The target is MobC, a plasmid mobilization relaxosome protein from Chitinophaga: MEKKTNKWISIRTKPGDYDAIYNRFQQTTCRNLSQYARQVLLNKPVVLKYRNQSADEILSALIGIKNEISAIGNNYNQEVKRLHTLKDSPEMLTWILSNELRHKQLLDFIRDIFFKLEKIHESCMQK

The starting binder is an 80-residue minibinder: MSPMKLIRKLFRVLLAIMPFFRALEEILELAREKRENNPDGELTDEDKEEVLAKAKKFLEKFGPGGAQDAYDKIMNSDDD

Computed backbone of the complex, before any changes:
């Protein structure tokens, strides 16, 4: 049986295609682009970094959401304390009306948090 | 703490605080509706008393620190 040497495959790509291939390679645990290309061309499994990065990214996003919810709770506490302090005074109505836009923005922010948390939950259920 | 445990705790906190923010928004919607129904776009003295009455009922239902206390209790819980 003849001794075989390594052979090269050279592939000319358009600039946009090269960038797309390289970006997909960078998402994998492959050591270099040649390894990535070989695995794909041989239809072999390619392990994605995102399994571990996805867990880290999920935890980072959840910590961010936790901090946002904590700030909302603190805002609630401050608002209720302020309203109790102003109870039975004419300043209570002034304070309520002057904060109307801020309260609408806060409610929209809470709805965005619900949406983000639902997306993260769906992502976890698919794994 | 696992990501799934944290997700469930965060949902529980959001659901615990949502009634406060909805009730506060209802007060603001009442004020907005009164302004829109008035020709000058301002609250009458009767409208102001109605908004304040709703705000007083809100304060009877929601004590200070309630949302932060719920957050702390849920987030520091060992059980789901």
């Amino acid at each position: 049986m003849e001794k075989k040497t390594n052979k090269w495959i050279s592939i000319r790509t358009k600039p946009g295609d090269y960038d797309a291939i390289y970006n997909r390679f960078q998402q994998t645990t492959c050591r270099n682009l040649s390894q990535y290309a070989r695995q794909v061309l041989l239809n072999k499994p390619v392990v994605l970094k995102y399994r571990n990065q996805s867990a880290d990214e999920i935890l980072s996003a959840l910590i961010g959401i936790k901090n946002e919810i904590s700030a909302i709770g603190n805002n609630y506490n401050q608002e209720v304390k302020r309203l109790h302090t102003l109870k039975d005074s004419p300043e209570m109505l002034t304070w309520i009306l002057s904060n109307e836009l801020r309260h609408k923005q806060l409610l929209d922010f809470i709805r965005d948090i619900f949406f983000k948390l639902e997306k993260i939950h769906e992502s976890c259920m698919q794994k | 703490m696992s990501p799934m445990k944290l997700i469930r705790k965060l949902f529980r906190v959001l659901l615990a605080i949502m009634p406060f923010f909805r009730a506060l928004e209802e007060i603001l919607e009442l004020a907005r509706e009164k302004r829109e129904n008035n020709p000058d776009g301002e609250l009458t003295d009767e409208d102001k008393e109605e908004v304040l009455a709703k705000a007083k009922k809100f304060l009877e239902k929601f004590g200070p620190g309630g949302a932060q206390d719920a957050y702390d209790k849920i987030m520091n819980s060992d059980d789901d």

The site is a long, mostly helical surface running from target Ala55 to Cys124. The binder's first helix lies along a hydrophobic stretch that includes target Leu62, Ile69, Ile110, Phe114 and Leu117, then continues past His103 to Glu100. Its second helix covers target Leu83 to Leu93, and its third meets Lys66 to Tyr76.

All structures and binding outcomes here are computed, and none has been measured in the lab. Each mutant is built on the best design so far, called the reference, which is initially the starting binder.

## Mutant 1

Ile27Met/Arg32Glu gives a poorer predicted binder. In the reference's first helix, Ile27 only grazes target Ile96, while Arg32 forms a salt bridge with target Glu100. The mutant cannot be placed reliably, but facing one carboxylate with another is a plausible cost.

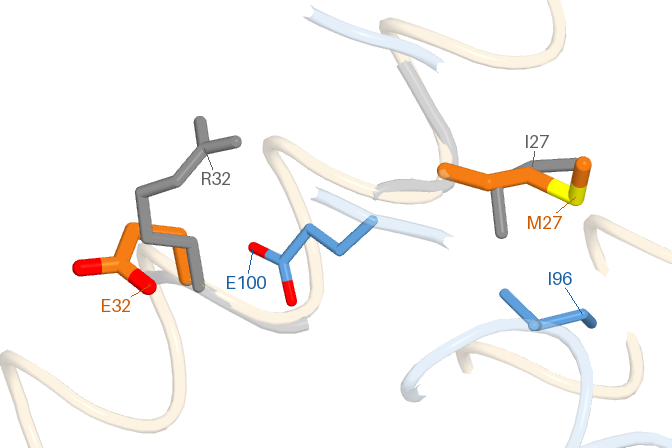
Ile27Met/Arg32Glu near target Ile96 and Glu100, with old side chains in gray, new ones in orange and target residues in blue. The close-ups each come from a single predicted structure, whose polar contacts are dashed; the text goes by what most predictions agree on, which may be fewer bonds.

## Mutant 2

Leu10Val/Val51Ser is predicted to be very damaging. Leu10 rests against target Lys66, Ile69 and Leu117, and Val51, in the second helix, against target Leu93. No trustworthy pose emerges. Shortening one side chain and making the other polar probably weakens two hydrophobic patches at once.

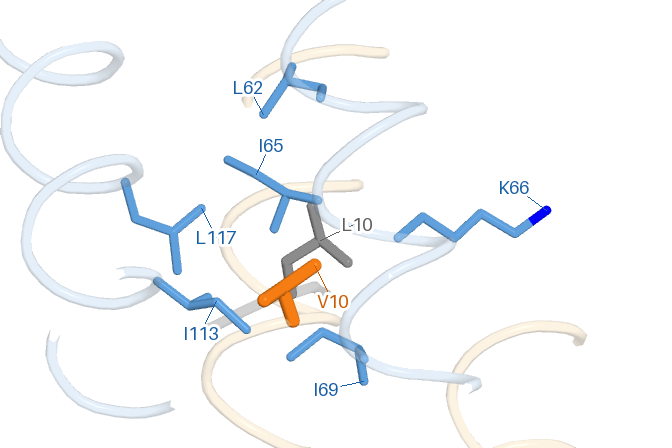
Leu10Val with target Leu62, Ile65, Lys66, Ile69, Ile113 and Leu117.

## Mutant 3

Ala31Tyr/Gly66Ile is expected to hurt. Binder Ala31 and Gly66 sit just within reach of target Leu97 and Tyr76, respectively. There may be no room for such large replacements, though the mutant's placement is too uncertain to show a clash.

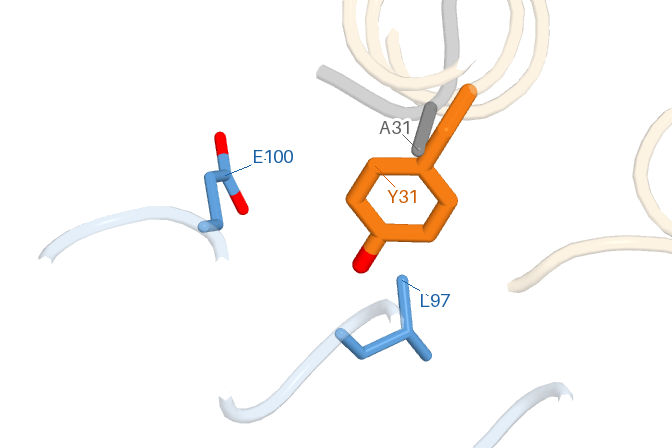
Ala31Tyr beside target Leu97 and Glu100.

## Mutant 4

With Leu14Ile/Leu59Trp, the design is a much poorer predicted binder. Leu14 lies against target Ile69, Ile113 and Phe114, while Leu59, in the second helix, nestles among target Leu83, His84, Lys87 and Met92. There is no dependable pose to inspect, but earlier branching at 14 or a bulky indole at 59 could spoil either fit.

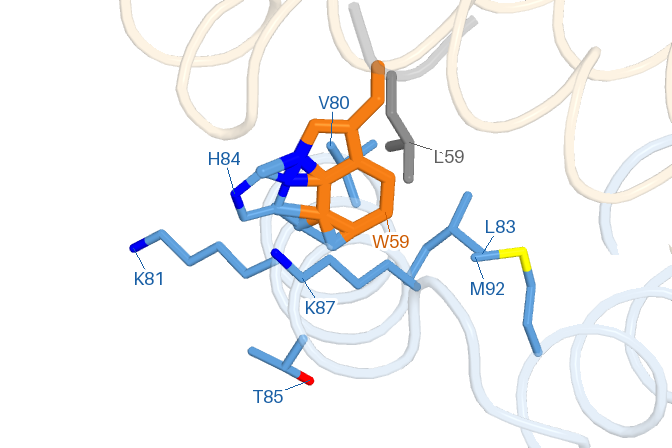
Leu59Trp among target Val80, Leu83, His84, Lys87 and Met92.

## Mutant 5

Phe11Met/Leu59Gln is predicted to be damaging. It removes the ring that meets target Phe114, Leu117 and His121, and puts an amide into the largely nonpolar surroundings of Leu59. Again the binding mode is unresolved. Both substitutions at 59 are compatible with a preference for leucine, but neither comes alone.

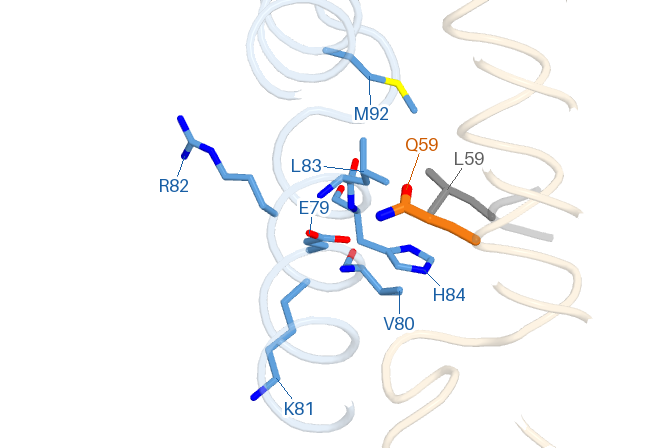
Leu59Gln laid onto the earlier design's pose, near target Val80, Leu83, His84 and Met92.

## Mutant 6

Phe21Met/Tyr71Phe is a much better predicted binder and becomes the reference. Met21 keeps the phenylalanine's contacts with target Ile72, Tyr76, Leu106, Leu107 and Ile110, and adds both packing and a backbone hydrogen bond with target His103. In the third helix, Phe71 retains target Ile69 and Ser70 and picks up Lys66.

A flexible methionine may settle into this hydrophobic pocket more easily than a rigid ring, and dropping the hydroxyl may let residue 71 sit closer. The gain belongs to the pair.

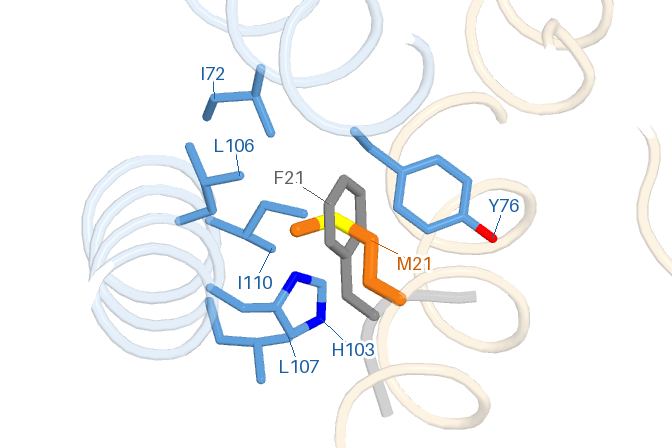
Phe21Met among target Ile72, Tyr76, His103, Leu106, Leu107 and Ile110.

## Mutant 7

Leu24Ala/Arg32Tyr is expected to hurt badly. Leu24 spans target Tyr76, Glu79 and His103, whereas alanine reaches only His103. Tyr32 gives up the salt bridge and scarcely meets target Glu100. Binder Arg35 now pairs with that glutamate, but this apparently cannot make up for the losses.

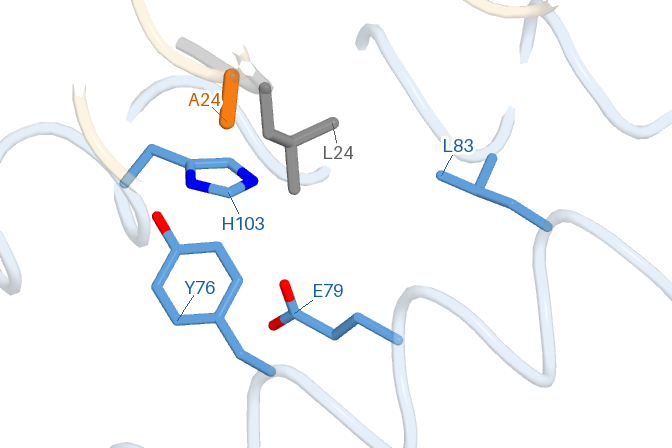
Leu24Ala with target Tyr76, Glu79, Leu83 and His103.

## Mutant 8

Leu10Ile/Glu29Asp is a far poorer predicted binder. In this reference, Leu10 contacts target Leu62, Ile65, Lys66, Ile69 and Leu117, while Glu29 only brushes target Glu100. The mutant has no reliable pose. Isoleucine's different shape is the natural suspect, although aspartate is also a weaker helix former than glutamate.

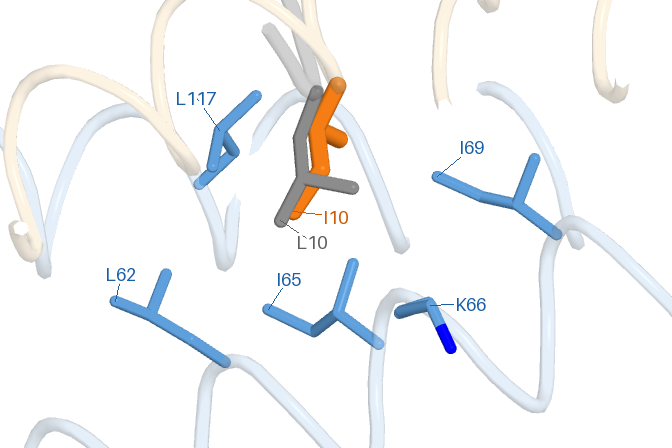
Leu10Ile among target Leu62, Ile65, Lys66, Ile69 and Leu117.

## Mutant 9

The pair Arg35Lys/Ala67Ile is predicted to be highly damaging. Lys35 loses most of the arginine's contact with target Leu97. In the third helix, Ile67 keeps target Tyr76 and adds Gly73, but the backbone hydrogen bond with target Asn77 disappears. A branched side chain may prop apart helices that alanine allows to approach closely.

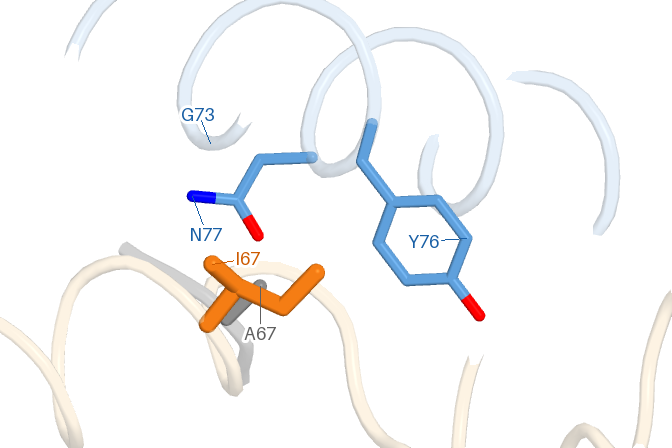
Ala67Ile against target Gly73, Tyr76 and Asn77.

## Mutant 10

Leu10Trp/Leu52Lys is expected to hurt severely. Tryptophan may overfill the pocket between target Leu62, Ile69 and Leu117, and lysine brings a charge to where Leu52 covers target Met92 and Leu93. Both explanations are tentative, since the complex cannot be modelled with confidence.

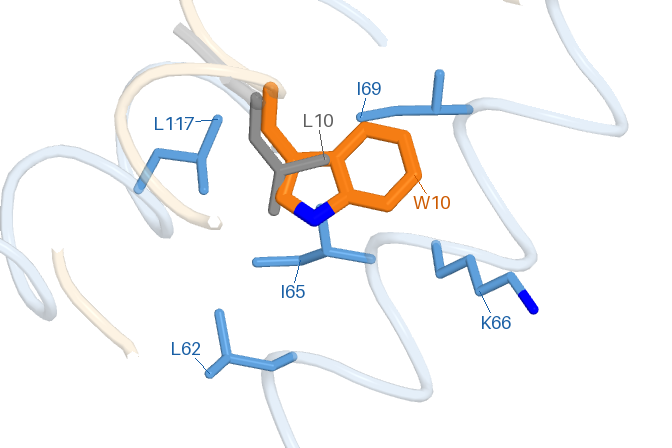
Leu10Trp with target Leu62, Ile65, Lys66, Ile69 and Leu117.

## Mutant 11

Ile7Leu/Leu28Phe is predicted to be advantageous, and both changes enter the reference. Leu7 meets the same target residues as isoleucine: Leu62, Leu117 and His121. Phe28 keeps target Ile96, Glu100 and His103 and extends to Trp95 and Asn99, and binder Arg35 gains a salt bridge with target Glu100. The ring's broader coverage is an appealing explanation, though Leu7 may contribute.

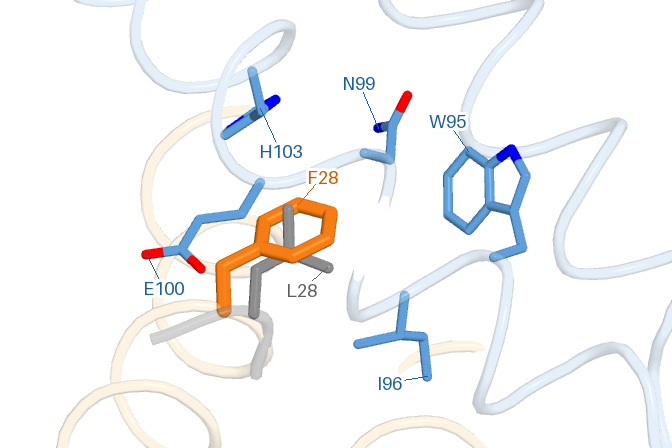
Leu28Phe against target Trp95, Ile96, Asn99, Glu100 and His103.

## Mutant 12

Glu25Asp/Arg35Gln is predicted to be tolerated, with no real gain, so the reference stays. Asp25 keeps target His103 and Leu107 and forms a salt bridge with target Lys104, as does binder Glu29. Gln35 still lies on target Leu97 but loses the ion pair with Glu100. These effects may cancel, or such charge pairs may simply count for little.

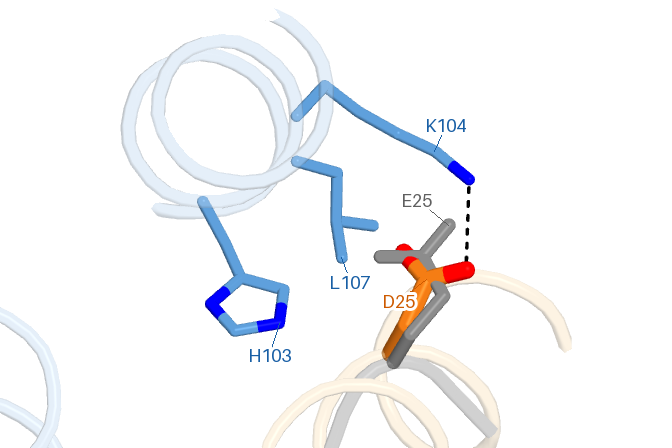
Glu25Asp near target His103, Lys104 and Leu107.

## Mutant 13

Phe20Pro/Gln68Lys makes a better predicted binder and is carried forward. Pro20, in the first helix, gives up most of the ring's contact with target Tyr76. In the third helix, Gln68 skims target Ser70, Gly73, Asn74 and Asn77, and lysine skims only Asn77.

These local contacts do not explain the gain. Elsewhere, binder Leu14 reaches target Ile110, and Ala67 meets target Gly73 and recovers its hydrogen bond with Asn77, so the helices may have reseated slightly.

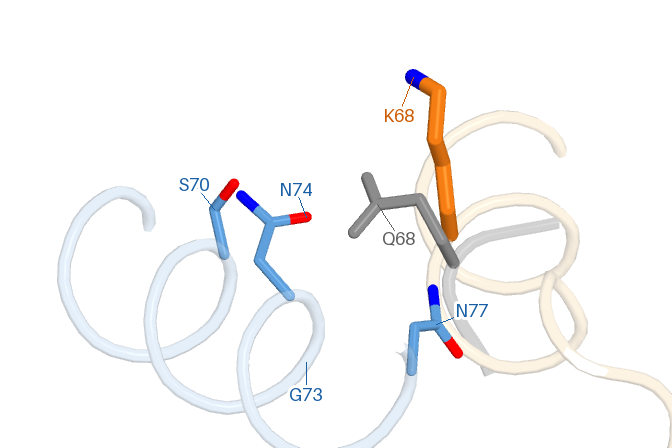
Gln68Lys near target Ser70, Gly73, Asn74 and Asn77.

## Mutant 14

Predicted binding is about the same with Glu25Tyr/Phe28Met, and the reference is retained. Tyr25 adds contacts with target Lys104 and Glu100, including a hydrogen bond to the latter. Met28 covers most of the phenylalanine's patch but misses target Ile96, and binder Leu24 trades target Tyr76 and Glu79 for Leu83. Gains and losses seem to balance.

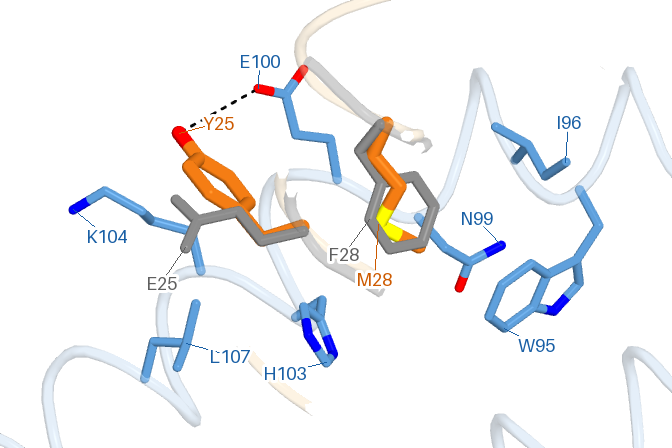
Glu25Tyr/Phe28Met with target Trp95, Ile96, Glu100, His103, Lys104 and Leu107.

## Mutant 15

Met21Gln/Glu25Arg yields a much poorer predicted binder. Of the methionine's six target partners, Gln21 keeps only Tyr76 and Ile110, and the backbone hydrogen bond with His103 goes. Arg25 keeps target Leu107 but loses His103. A polar amide probably suits the hydrophobic pocket poorly, and arginine may also be unwelcome near target Lys104.

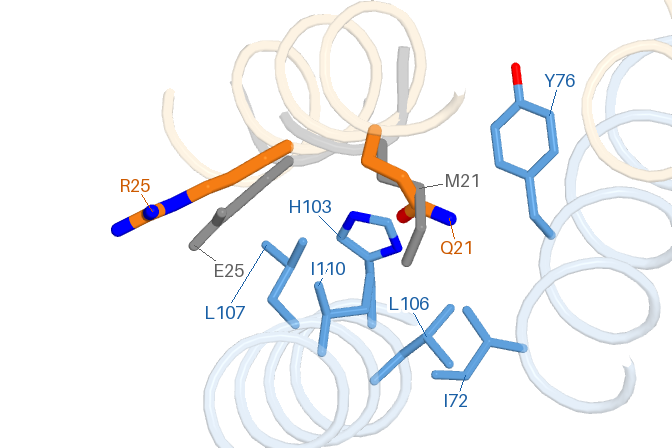
Met21Gln/Glu25Arg with target Ile72, Tyr76, His103, Leu106, Leu107 and Ile110.

## Mutant 16

Lys56His/Lys68Gln is predicted to be neutral and is not kept. In the second helix, His56 exchanges a salt bridge with target Asp88 for packing against Lys87. Gln68 again lightly touches target Ser70, Asn74 and Asn77. Reverting 68 at no apparent cost hints that Pro20 mattered more in mutant 13, although His56 could mask a loss.

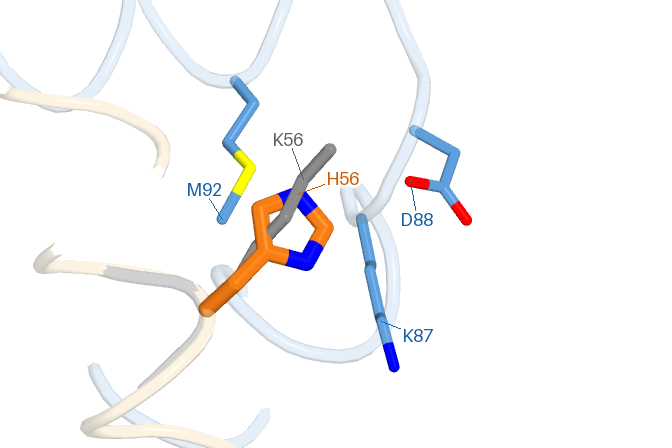
Lys56His near target Lys87, Asp88 and Met92.

## Mutant 17

Leu10Val/Phe28Tyr is expected to hurt. Val10 holds on to target Ile69 and Leu117 but no longer reaches Leu62, Ile65 or Lys66. Tyr28 gains a hydrogen bond with target Asn99 while losing Trp95. An underfilled pocket at 10 would agree with mutant 2, though the tyrosine may share the cost.

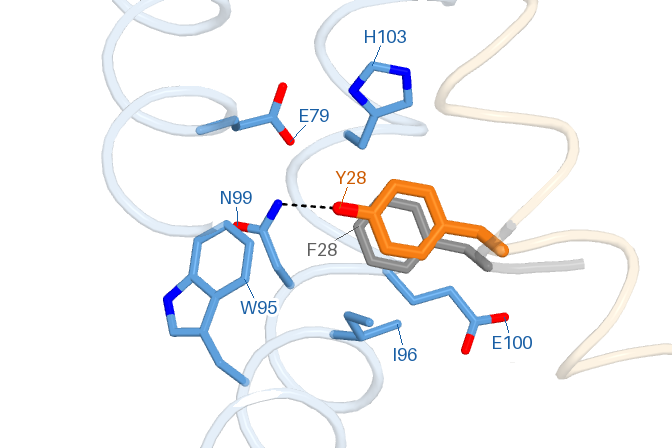
Phe28Tyr beside target Trp95, Ile96, Asn99, Glu100 and His103.

## Mutant 18

Leu24Ser/Phe62Ile is a poorer predicted binder. Ser24 replaces the leucine's packing with hydrogen bonds to target Tyr76 and His103, and nearby binder Met21 loses its packing against target Ile72 and His103. Ile62, in a binder loop, keeps the backbone hydrogen bond with target His84. As with alanine, a small residue at 24 seems to leave a gap, which the new polar contacts do not make good.

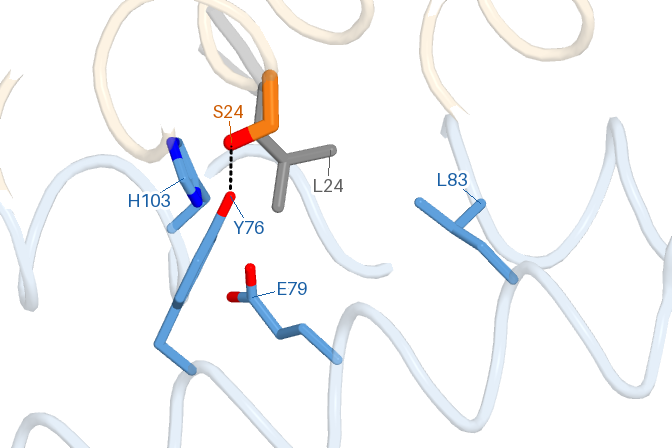
Leu24Ser with target Tyr76, Glu79, Leu83 and His103.

## The final design and what the site favors

The best design is mutant 13, a far better predicted binder than the start, with a confidently modelled interface. It carries Ile7Leu/Phe20Pro/Phe21Met/Leu28Phe/Gln68Lys/Tyr71Phe.

Its sequence is: MSPMKLLRKLFRVLLAIMPPMRALEEIFELAREKRENNPDGELTDEDKEEVLAKAKKFLEKFGPGGAKDAFDKIMNSDDD

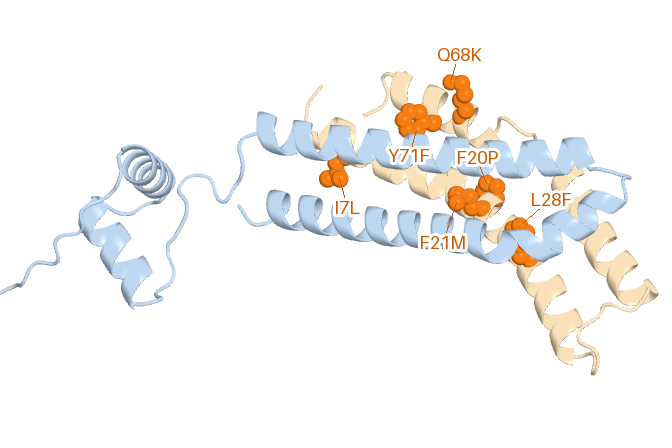
The final complex, with the target in pale blue, the binder in pale orange and side chains that differ from the start as orange spheres.

Because every change comes paired, preferences at single positions remain inferences. The predictions favor a well-fitted hydrophobic stripe along the binder's first helix. Leu7, Leu10, Phe11 and Leu14 cover the target from Leu62 and Ile69 across to Phe114 and Leu117. Met21 fills the pocket by target Ile72 and Ile110, Leu24 spans Tyr76 and His103, and Phe28 reaches Trp95, with methionine a possible substitute there. Leucine looks especially important at 10, where all mutants with smaller, larger or differently branched residues fare worse.

On the other helices, the predictions favor nonpolar Val51, Leu52 and Leu59 over the target's Leu83 to Leu93 region, small residues at 66 and 67 near target Tyr76, and Phe71 against target Ile69. Arg32 opposite target Glu100 appears worth keeping, while binder positions 25, 35, 56 and 68 accept some variation.

The changes to avoid, on these predictions, are shrinking the packed leucines, putting polar or charged groups into hydrophobic patches, and adding bulk where helices approach closely. Extra hydrogen bonds and salt bridges do not appear to substitute for good packing.